Side-chain swaps in an antibody Fv against a Sinomicrobium toxin

A surface that intersperses charged side chains with tyrosines and aliphatic groups poses a chemical problem: a binder has to cover the nonpolar parts without stranding charges away from water. The site studied here was such a surface, on the motility quorum-sensing regulator, toxin of MqsA, from Sinomicrobium.

Target sequence, possibly a single domain: MSIICKYVMFTLRIRHCPFESYLWKNSRDQRICHLKSILEGGILLSKSKEEIVDLLGDEYNHYYVDQWKYFIRDIKTLPYKMYLEIEFQENSVSICRVKLI

Starting Fv: VH: QVQLVQSGAEVKKPGSSVKVSCKASGGIFSYLSLNWVRQAPGQGLEWMGGILIQIDRTNYAQKFQGRVTITADKSTSTAYMELSSLRSEDTAVYYCARSNPMGDTGTGVFDVWGQGTTVTVSS VL: QSVLTQPPSASGTPGQRVTISCSGSSSNIGVNGVNWYQQLPGTAPKLLIYDNDKRPSGVPDRFSGSKSGTSASLAISGLQSEDEADYYCAAKDYSLDANVFGGGIKLTVL

Predicted starting complex, target first:
């Protein structure tokens, strides 16, 4: 996990949860709790694009060729939105990171 | 800007199949998510299914599962919807539409529509 | 039976404000954004409002949307004769894994 990801998780005082695909898809306001499993646990690494859609859903997000983003939350005190960014190399997840946009 | 142009009207007999085409232009075809929505005469809109073209992943409404097949041909920038075992109640206008994540919430919207293809099923 | 419920018709006179309703559930409007489509007679639907209250480029600001709980509303102020059309609400439904529409409402401008 990058230093930026750890800093964001610490400053938001996030309760962490084990990753569960059903909760990710159906509790959008709770998505941030999965980030530790994703970023530190590496549970998405090496997954194909098809497997990512199975796990995280097809939400008609910004599907650039090899750089996908899933919305996490608004940052209530700042004019930024938090995204999970997933980079693929040869149809395999190579990097997961948090982006504030 | 993306444009969607559909194939012409069709008249079909019950029990046959129809394959409607939707040619996309003005964008990168492989990044599109295309959907099929139908409208029977005097009735409302009904989503049939869609395709995430980049990975050839389809999703079908339960009502049409087993009768509908949605495909895409990247070489011609054309999507297809094939509906089999046609009945008179399949008489409708069939639309293709692009779903686009307009905004940051990831909610897809049908922001570009084809002109529609009338399919009439009669004996 | 449409998954989202709309009254079958509404009417207004030029210059008035009309509000069009849409009722859903916790598996669709309650958790997902609501989109609105305008369909003029004999034409394809056109996106009017997305993500509850946002207008695409080219849609006049007299069209506005809102959402409260599992219900949504489309408001049209300064009603014009060209607003005579069918209006559909739509949302993704996570329990059906499907896009769902209201039954449509025919707006007549008197």
């Amino acid at each position: 996990m990058s230093i930026i990801c750890k800093y964001v998780m610490f400053t938001l005082r996030i309760r962490h949860c084990p990753f569960e695909s059903y909760l990710w898809k159906n509790s959008r306001d709770q998505r941030i709790c999965h980030l530790k499993s994703i970023l530190e646990g590496g549970i998405l690494l090496s997954k194909s694009k098809e497997e990512i859609v199975d796990l995280l859903g097809d939400e008609y997000n910004h599907y650039y060729v090899d750089q996908w983003k899933y919305f996490i939350r608004d940052i209530k005190t700042l004019p930024y939105k938090m995204y999970l960014e997933i980079e693929f190399q040869e149809n395999s997840v190579s990097i997961c990171r948090v982006k504030l946009i | 800007q993306v444009q969607l142009v559909q194939s012409g009207a069709e008249v079909k007999k019950p029990g046959s199949s129809v394959k409607v085409s939707c040619k996309a232009s003005g964008g990168i075809f492989s990044y599109l998510s295309l959907n099929w929505v139908r409208q029977a005469p005097g009735q409302g809109l009904e989503w049939m299914g869609g395709i995430l073209i980049q990975i050839d992943r389809t999703n079908y409404a339960q009502k049409f599962q087993g009768r509908v097949t949605i495909t895409a041909d990247k070489s011609t920038s054309t999507a297809y919807m094939e509906l089999s075992s046609l009945r008179s109640e399949d008489t409708a206008v069939y639309y293709c539409a692009r779903s686009n994540p307009m905004g940051d919430t990831g909610t897809g919207v049908f922001d570009v529509w084809g002109q529609g293809t009338t399919v009439t099923v009669s004996s | 039976q449409s998954v989202l419920t709309q009254p079958p018709s509404a009417s207004g006179t030029p210059g008035q404000r009309v509000t069009i309703s849409c009722s859903g559930s916790s598996s669709n409007i309650g958790v997902n954004g609501v989109n609105w489509y305008q369909q003029l007679p004999g034409t394809a639907p056109k996106l009017l409002i997305y993500d509850n209250d946002k207008r695409p480029s080219g849609v006049p600001d007299r069209f506005s949307g809102s959402k409260s709980g599992t219900s949504a509303s489309l408001a049209i102020s300064g009603l014009q004769s060209e607003d005579e059309a069918d209006y559909y609400c739509a949302a993704k439904d996570y329990s059906l894994d499907a896009n769902v529409f209201g039954g449509g409402i025919k707006l007549t401008v008197l």

Every structure and binding outcome below was computed, and none was measured. Numbering is sequential along each chain and follows no antibody scheme. Binder residues are marked heavy or light, and unmarked residues are the target's. Each mutant was built from and compared with the incumbent, the best design up to that point.

Mutant 1. Heavy I55Y replaced a CDR-H2 isoleucine that lay against K49, E50 and V53 on a target helix. The prediction flagged a loss of affinity. No reliable pose emerged, but a tyrosine ring may have been too bulky for this spot.

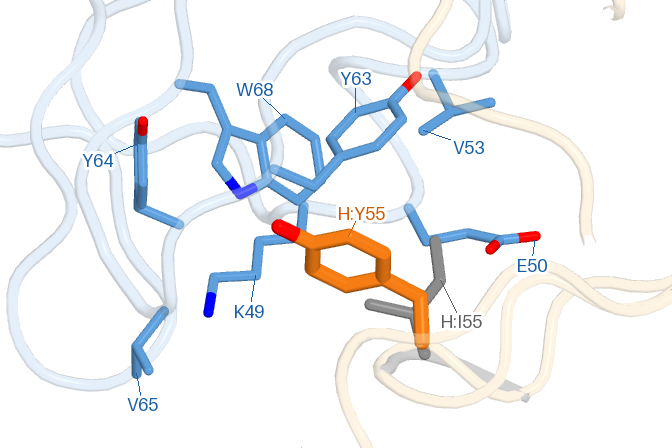
Heavy I55Y overlaid on the earlier pose, with the old side chain gray, the new one orange and target residues including K49, E50 and V53 blue. In every panel, a dashed line is a polar contact in that particular model; the text counts only contacts that most of the models share.

Mutant 2. Heavy S33A and heavy Q54E changed a CDR-H1 serine resting on Y60 and a CDR-H2 glutamine hydrogen-bonded to K49. With both swapped in, the Fv ended up a weaker predicted binder. It could not be placed confidently, and neither swap could be blamed alone.

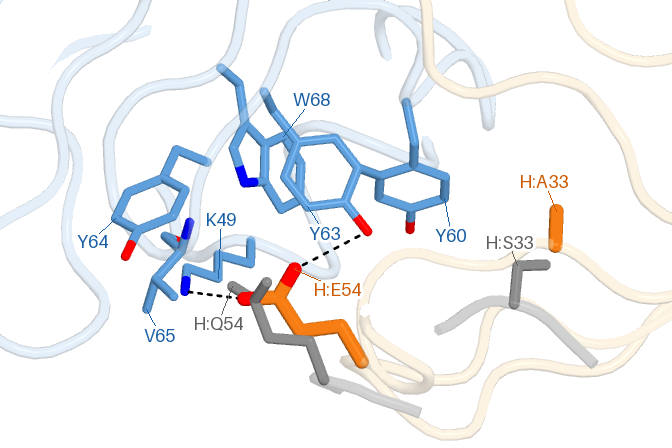
Heavy S33A and heavy Q54E, with target K49, Y60 and W68.

Mutant 3. Heavy L52D put a carboxylate where a CDR-H2 leucine had contacted Y63. Against the target, this made for a worse binder in the model. The pose was uncertain, though trading nonpolar contact for a charge near the acidic D58 was plausibly costly.

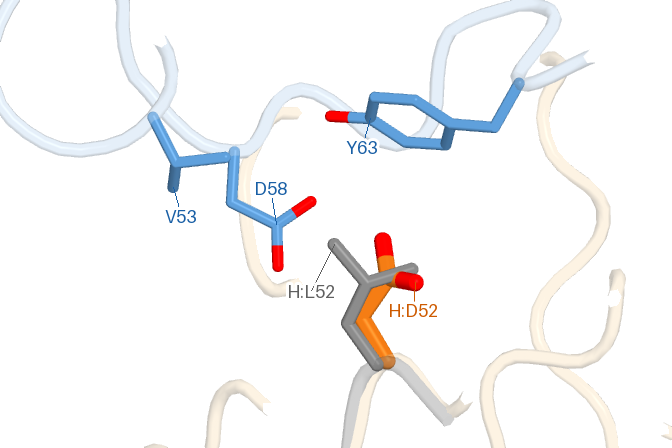
Heavy L52D on the earlier pose, with target V53, D58 and Y63.

Mutant 4. Heavy D104G removed a CDR-H3 side chain that leaned on K81 and hydrogen-bonded to Y83. The swap rendered the modelled Fv stickier toward the target and was carried forward. Glycine only grazed F71 and Y83, so the contacts did not explain the gain. Greater backbone freedom, or no longer having to strip water from a carboxylate, may have helped.

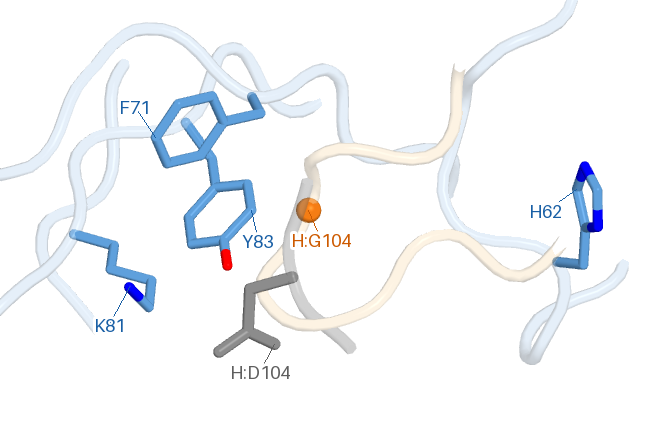
Heavy D104G, with target F71, K81 and Y83.

Mutant 5. Heavy Q54E was paired with light G33D in CDR-L1. The glutamine had hydrogen-bonded to K49 and W68 and rested on the latter, while the glycine had brushed R28. Predicted affinity fell relative to the incumbent. Heavy E54 formed a salt bridge with K49 and light D33 one with K81, but the glutamate also sat near D66, and bridges from light D51 to R28 and light K54 to D74 disappeared. These costs may have outweighed the new pairings.

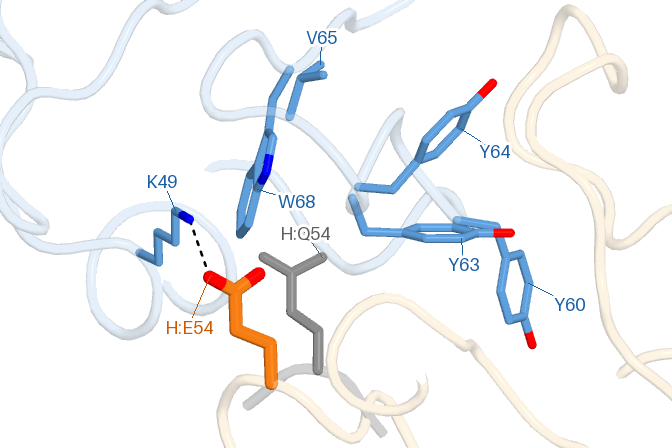
Heavy Q54E, with target K49, V65 and W68.

Mutant 6. Heavy S99A and heavy G104R altered CDR-H3 residues in marginal contact with the target, the serine at H62 and the glycine at F71 and Y83. Binding was expected to be weaker than the incumbent's. No dependable pose was found. Arginine may have crowded the loop, but its effect was not isolated.

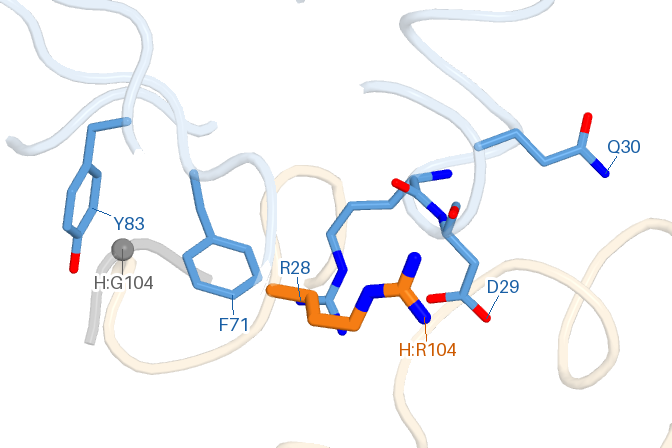
Heavy G104R on the earlier pose, with target R28, F71 and Y83.

Mutant 7. Heavy Q54I replaced the glutamine bonded to K49 and W68, and light K92R replaced a CDR-L3 lysine that skimmed K25 and E59. The pair was flagged for a large predicted loss of affinity. Without a trustworthy structure, the loss could not be traced to either swap.

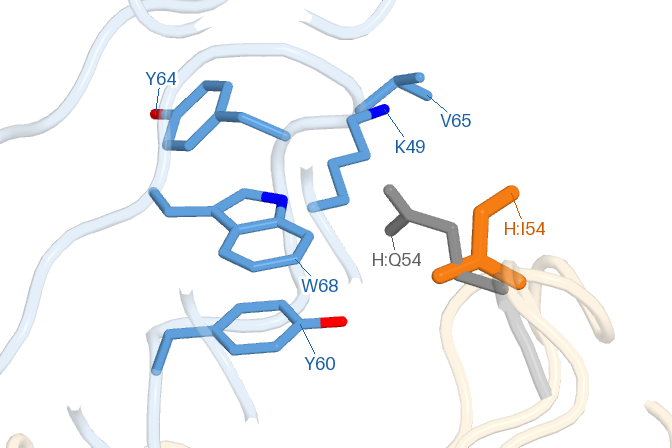
Heavy Q54I on the earlier pose, with target K49 and W68.

Mutant 8. Light G33D alone replaced the glycine that brushed R28. With it swapped in, the Fv was predicted to bind much like the incumbent, which was retained. The aspartate scarcely reached R28, and the light D51 and light K54 salt bridges were again lost. Their loss therefore seemed tolerable, pointing to heavy Q54E as the likelier liability in mutant 5.

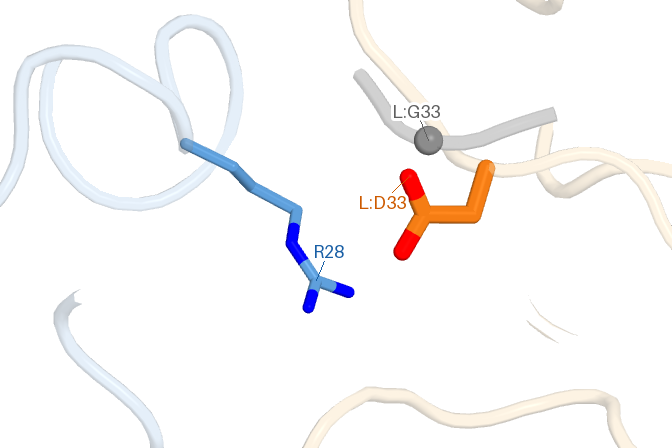
Light G33D, with target R28.

Mutant 9. Heavy S99M lengthened the serine that just reached H62. This made for a worse predicted binder. Methionine settled against Y60 and the pose shifted. Light N32 and light Y94 gained contacts with R28, while heavy Y31 lost its packing with Y63, heavy Q54 its packing with W68, and light D51 its bridge to R28. Accommodating the larger side chain apparently cost more than it returned.

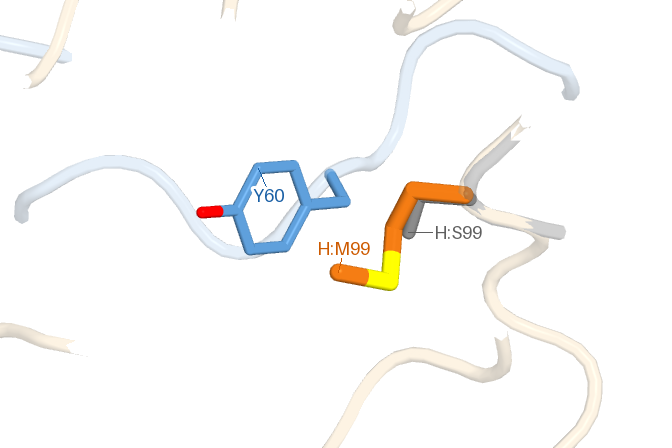
Heavy S99M beside target Y60, with the old binder overlaid on the new pose.

Mutant 10. Heavy L52Y enlarged the leucine, which in the incumbent lay against D58. The swap left the Fv far less sticky in the prediction, with no credible pose. Together with mutant 3, this suggested a position suited to a nonpolar side chain of moderate size.

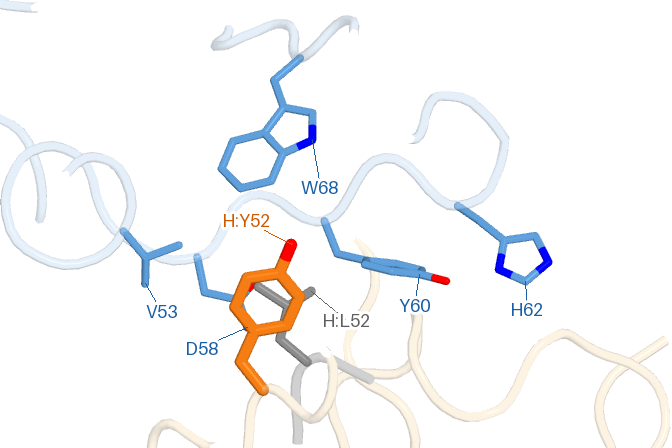
Heavy L52Y, with target V53, D58 and Y60.

Mutant 11. Light K92L removed the positive charge at the fringe of K25 and E59. Computed affinity fell sharply, and the binding geometry was unresolved. Such faint contacts did not account for the drop. Since arginine had also appeared in a much weaker mutant, lysine's shape may have mattered along with its charge.

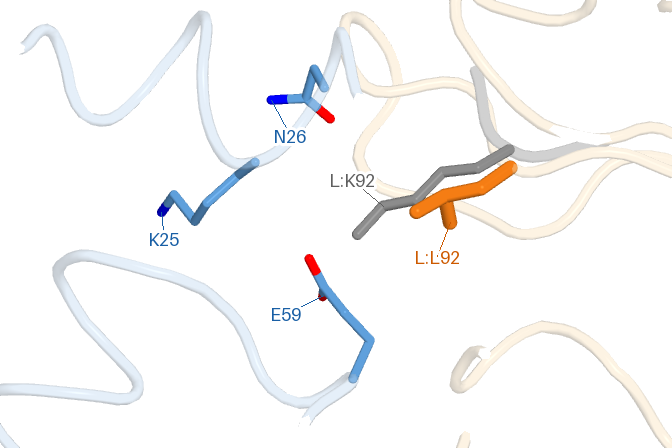
Light K92L on the earlier pose, with target K25, N26 and E59.

Mutant 12. Heavy G108Q in CDR-H3 and light N99R in CDR-L3 changed residues that had no persistent contact with the target. Binding was expected to be stronger than the incumbent's, and both swaps were kept. The glutamine hydrogen-bonded to the D58 backbone and lay against E59, while the arginine and light K92 formed salt bridges with E59. Heavy T107 gained a hydrogen bond to R28, although contacts with Y63, W68 and D74 were lost. Engaging the acidic loop probably helped, but the credit could not be divided.

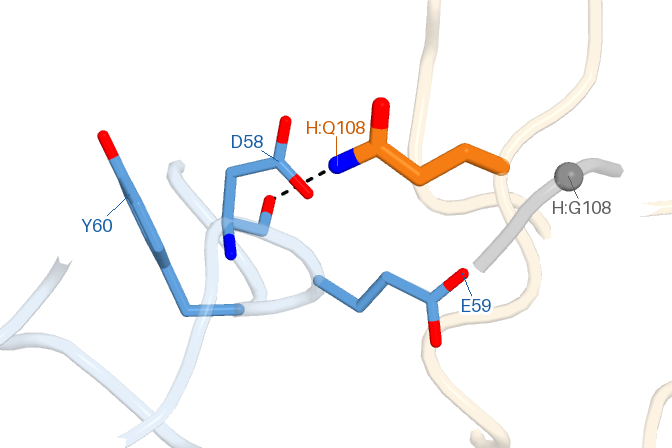
Heavy G108Q, with target D58, E59 and Y60.

Mutant 13. Heavy Q54F replaced the glutamine, which now hydrogen-bonded to K49 and contacted V65 as well. The prediction flagged an affinity gain, and this mutant became the incumbent. The ring lay across K49, E50, V53 and Y63. Its neighbors changed partners, heavy Y31 from V65 to Y63, heavy L52 from Y60 to D58, and heavy I55 from K49 to D54. Covering the valine, the tyrosine and the carbon stems of the charged residues was likely worth more than the hydrogen bond.

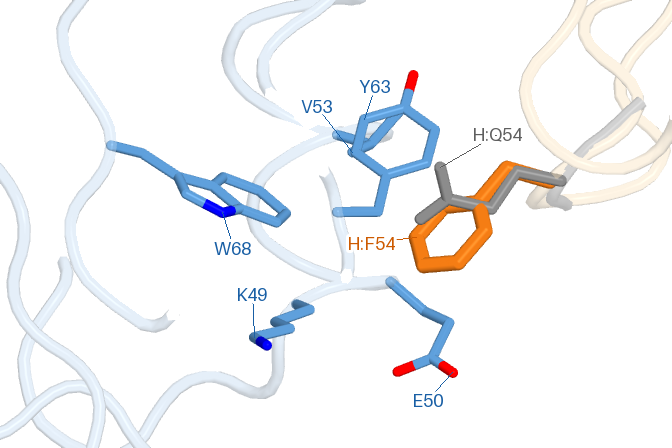
Heavy Q54F on the new pose, with target K49, E50, V53 and Y63.

Mutant 14. Light N32T changed a CDR-L1 asparagine hydrogen-bonded to the backbone of N26 and R28. With threonine swapped in, the Fv ended up a far weaker predicted binder. No firm pose was obtained, but the shorter, branched side chain probably could not reproduce the amide's bonds.

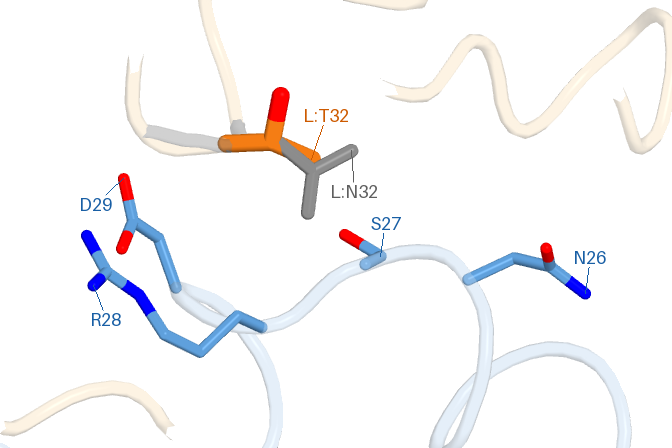
Light N32T on the earlier pose, with target N26 through D29.

Mutant 15. Heavy F54R exchanged the ring covering K49, E50, V53 and Y63 for a flexible cation. In the model, this made for a worse binder. Arginine kept the Y63 contact and paired with E50, and light D97 gained a hydrogen bond to N26. These polar gains seemingly did not repay the packing lost along the helix.

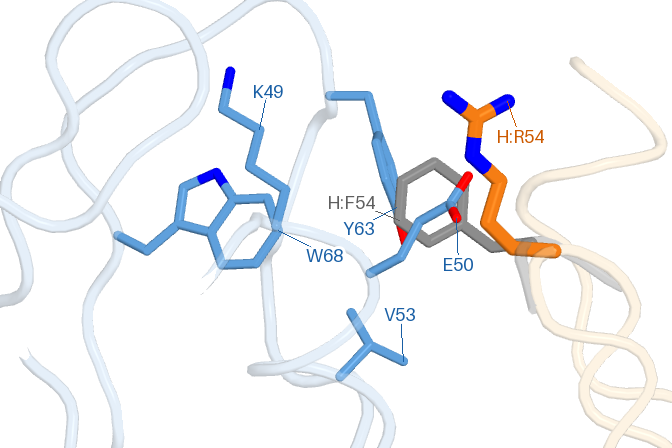
Heavy F54R, with target K49, E50, V53 and Y63.

Mutant 16. Heavy G104N and light N32R replaced the glycine whose backbone now bonded to Y83 and the asparagine holding the N26 and R28 backbone. Together they rendered the modelled Fv much less sticky. Its placement was unreliable, and either swap could have disturbed a closely fitted hydrogen bond.

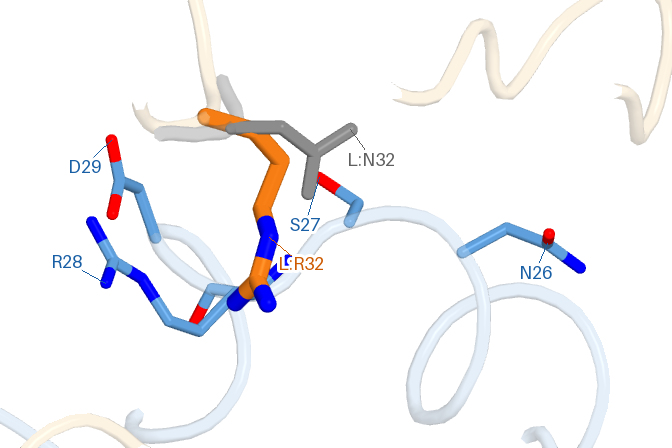
Light N32R on the earlier pose, with target N26 through D29.

Mutant 17. Light V31K and light N32H changed adjacent CDR-L1 residues. The valine had nestled against S27 and Q30 and made backbone-to-backbone hydrogen bonds with R28 and D29, beside the asparagine's bonds to N26 and R28. Predicted affinity dropped steeply from the incumbent's. No convincing pose remained, perhaps because larger side chains kept the backbones apart, though their separate effects were unknown.

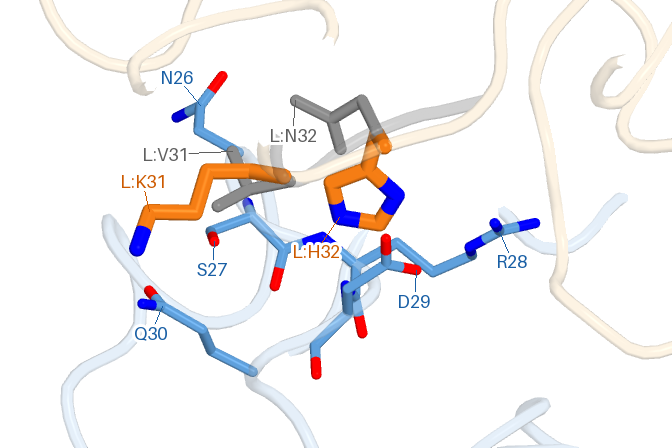
Light V31K and light N32H on the earlier pose, with target N26 through Q30.

Mutant 18. Heavy I55L reshaped the side chain lying on E50, V53 and D54, and heavy R98K changed a CDR-H3 residue with no consistent target contact. Binding was expected to be weaker than the incumbent's. Leucine touched E50, V53 and Y63, and the lysine stayed unengaged. Heavy L52 lost V53 and heavy F54 lost K49, while light Y94 gained Y22 and L23. Altered branching may have loosened CDR-H2 packing, but an indirect effect of the lysine was also possible.

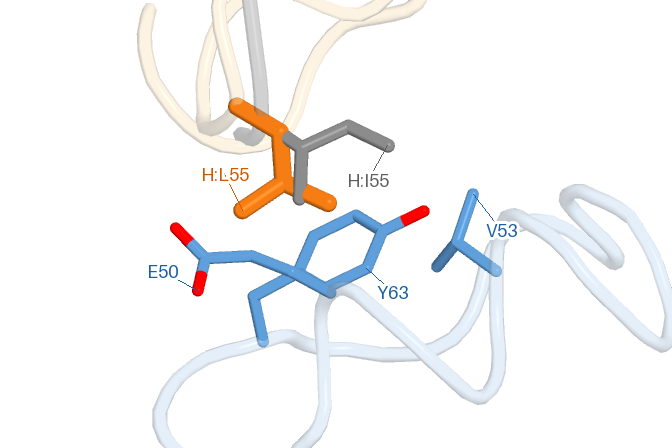
Heavy I55L on the new pose, with target E50, V53 and Y63.

The best design overall was mutant 13, carrying heavy Q54F, heavy D104G, heavy G108Q and light N99R. It was predicted to bind far better than the start, with moderate confidence in the modelled interface.

Final Fv: VH: QVQLVQSGAEVKKPGSSVKVSCKASGGIFSYLSLNWVRQAPGQGLEWMGGILIFIDRTNYAQKFQGRVTITADKSTSTAYMELSSLRSEDTAVYYCARSNPMGGTGTQVFDVWGQGTTVTVSS VL: QSVLTQPPSASGTPGQRVTISCSGSSSNIGVNGVNWYQQLPGTAPKLLIYDNDKRPSGVPDRFSGSKSGTSASLAISGLQSEDEADYYCAAKDYSLDARVFGGGIKLTVL

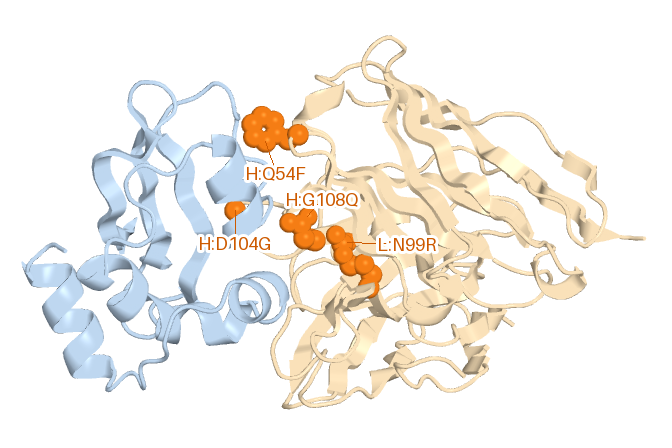
The whole final complex, with the target pale blue, the binder pale orange and side chains that differ from the start as orange spheres.

Along the target helix from K49 to D54, the predictions favored a nonpolar cluster of heavy L52, heavy F54 and heavy I55, edged by a salt bridge from heavy R57 to D54. At the loop from D58 to Y60, they favored heavy Q108 and light R99 as a pair, alongside packing by heavy P101, although the arginine's bridge to E59 was not evident in the final model. Near Y83 they preferred glycine at heavy 104, bonding through its backbone. From K25 to Q30 they favored retaining the amide of light N32 and the lysine at light 92, both bonded to target backbone, with light V31 lying close and light D51 and light K67 pairing with R28 and D29, respectively.

The predictions disfavored tyrosine at heavy 52 or 55, aspartate at heavy 52, a charge at heavy 54, methionine at heavy 99, and every tested design that replaced light N32 or light K92. A new salt bridge did not by itself ensure stronger predicted binding, which more often went with well-fitted nonpolar packing and intact hydrogen bonds to the target's backbone.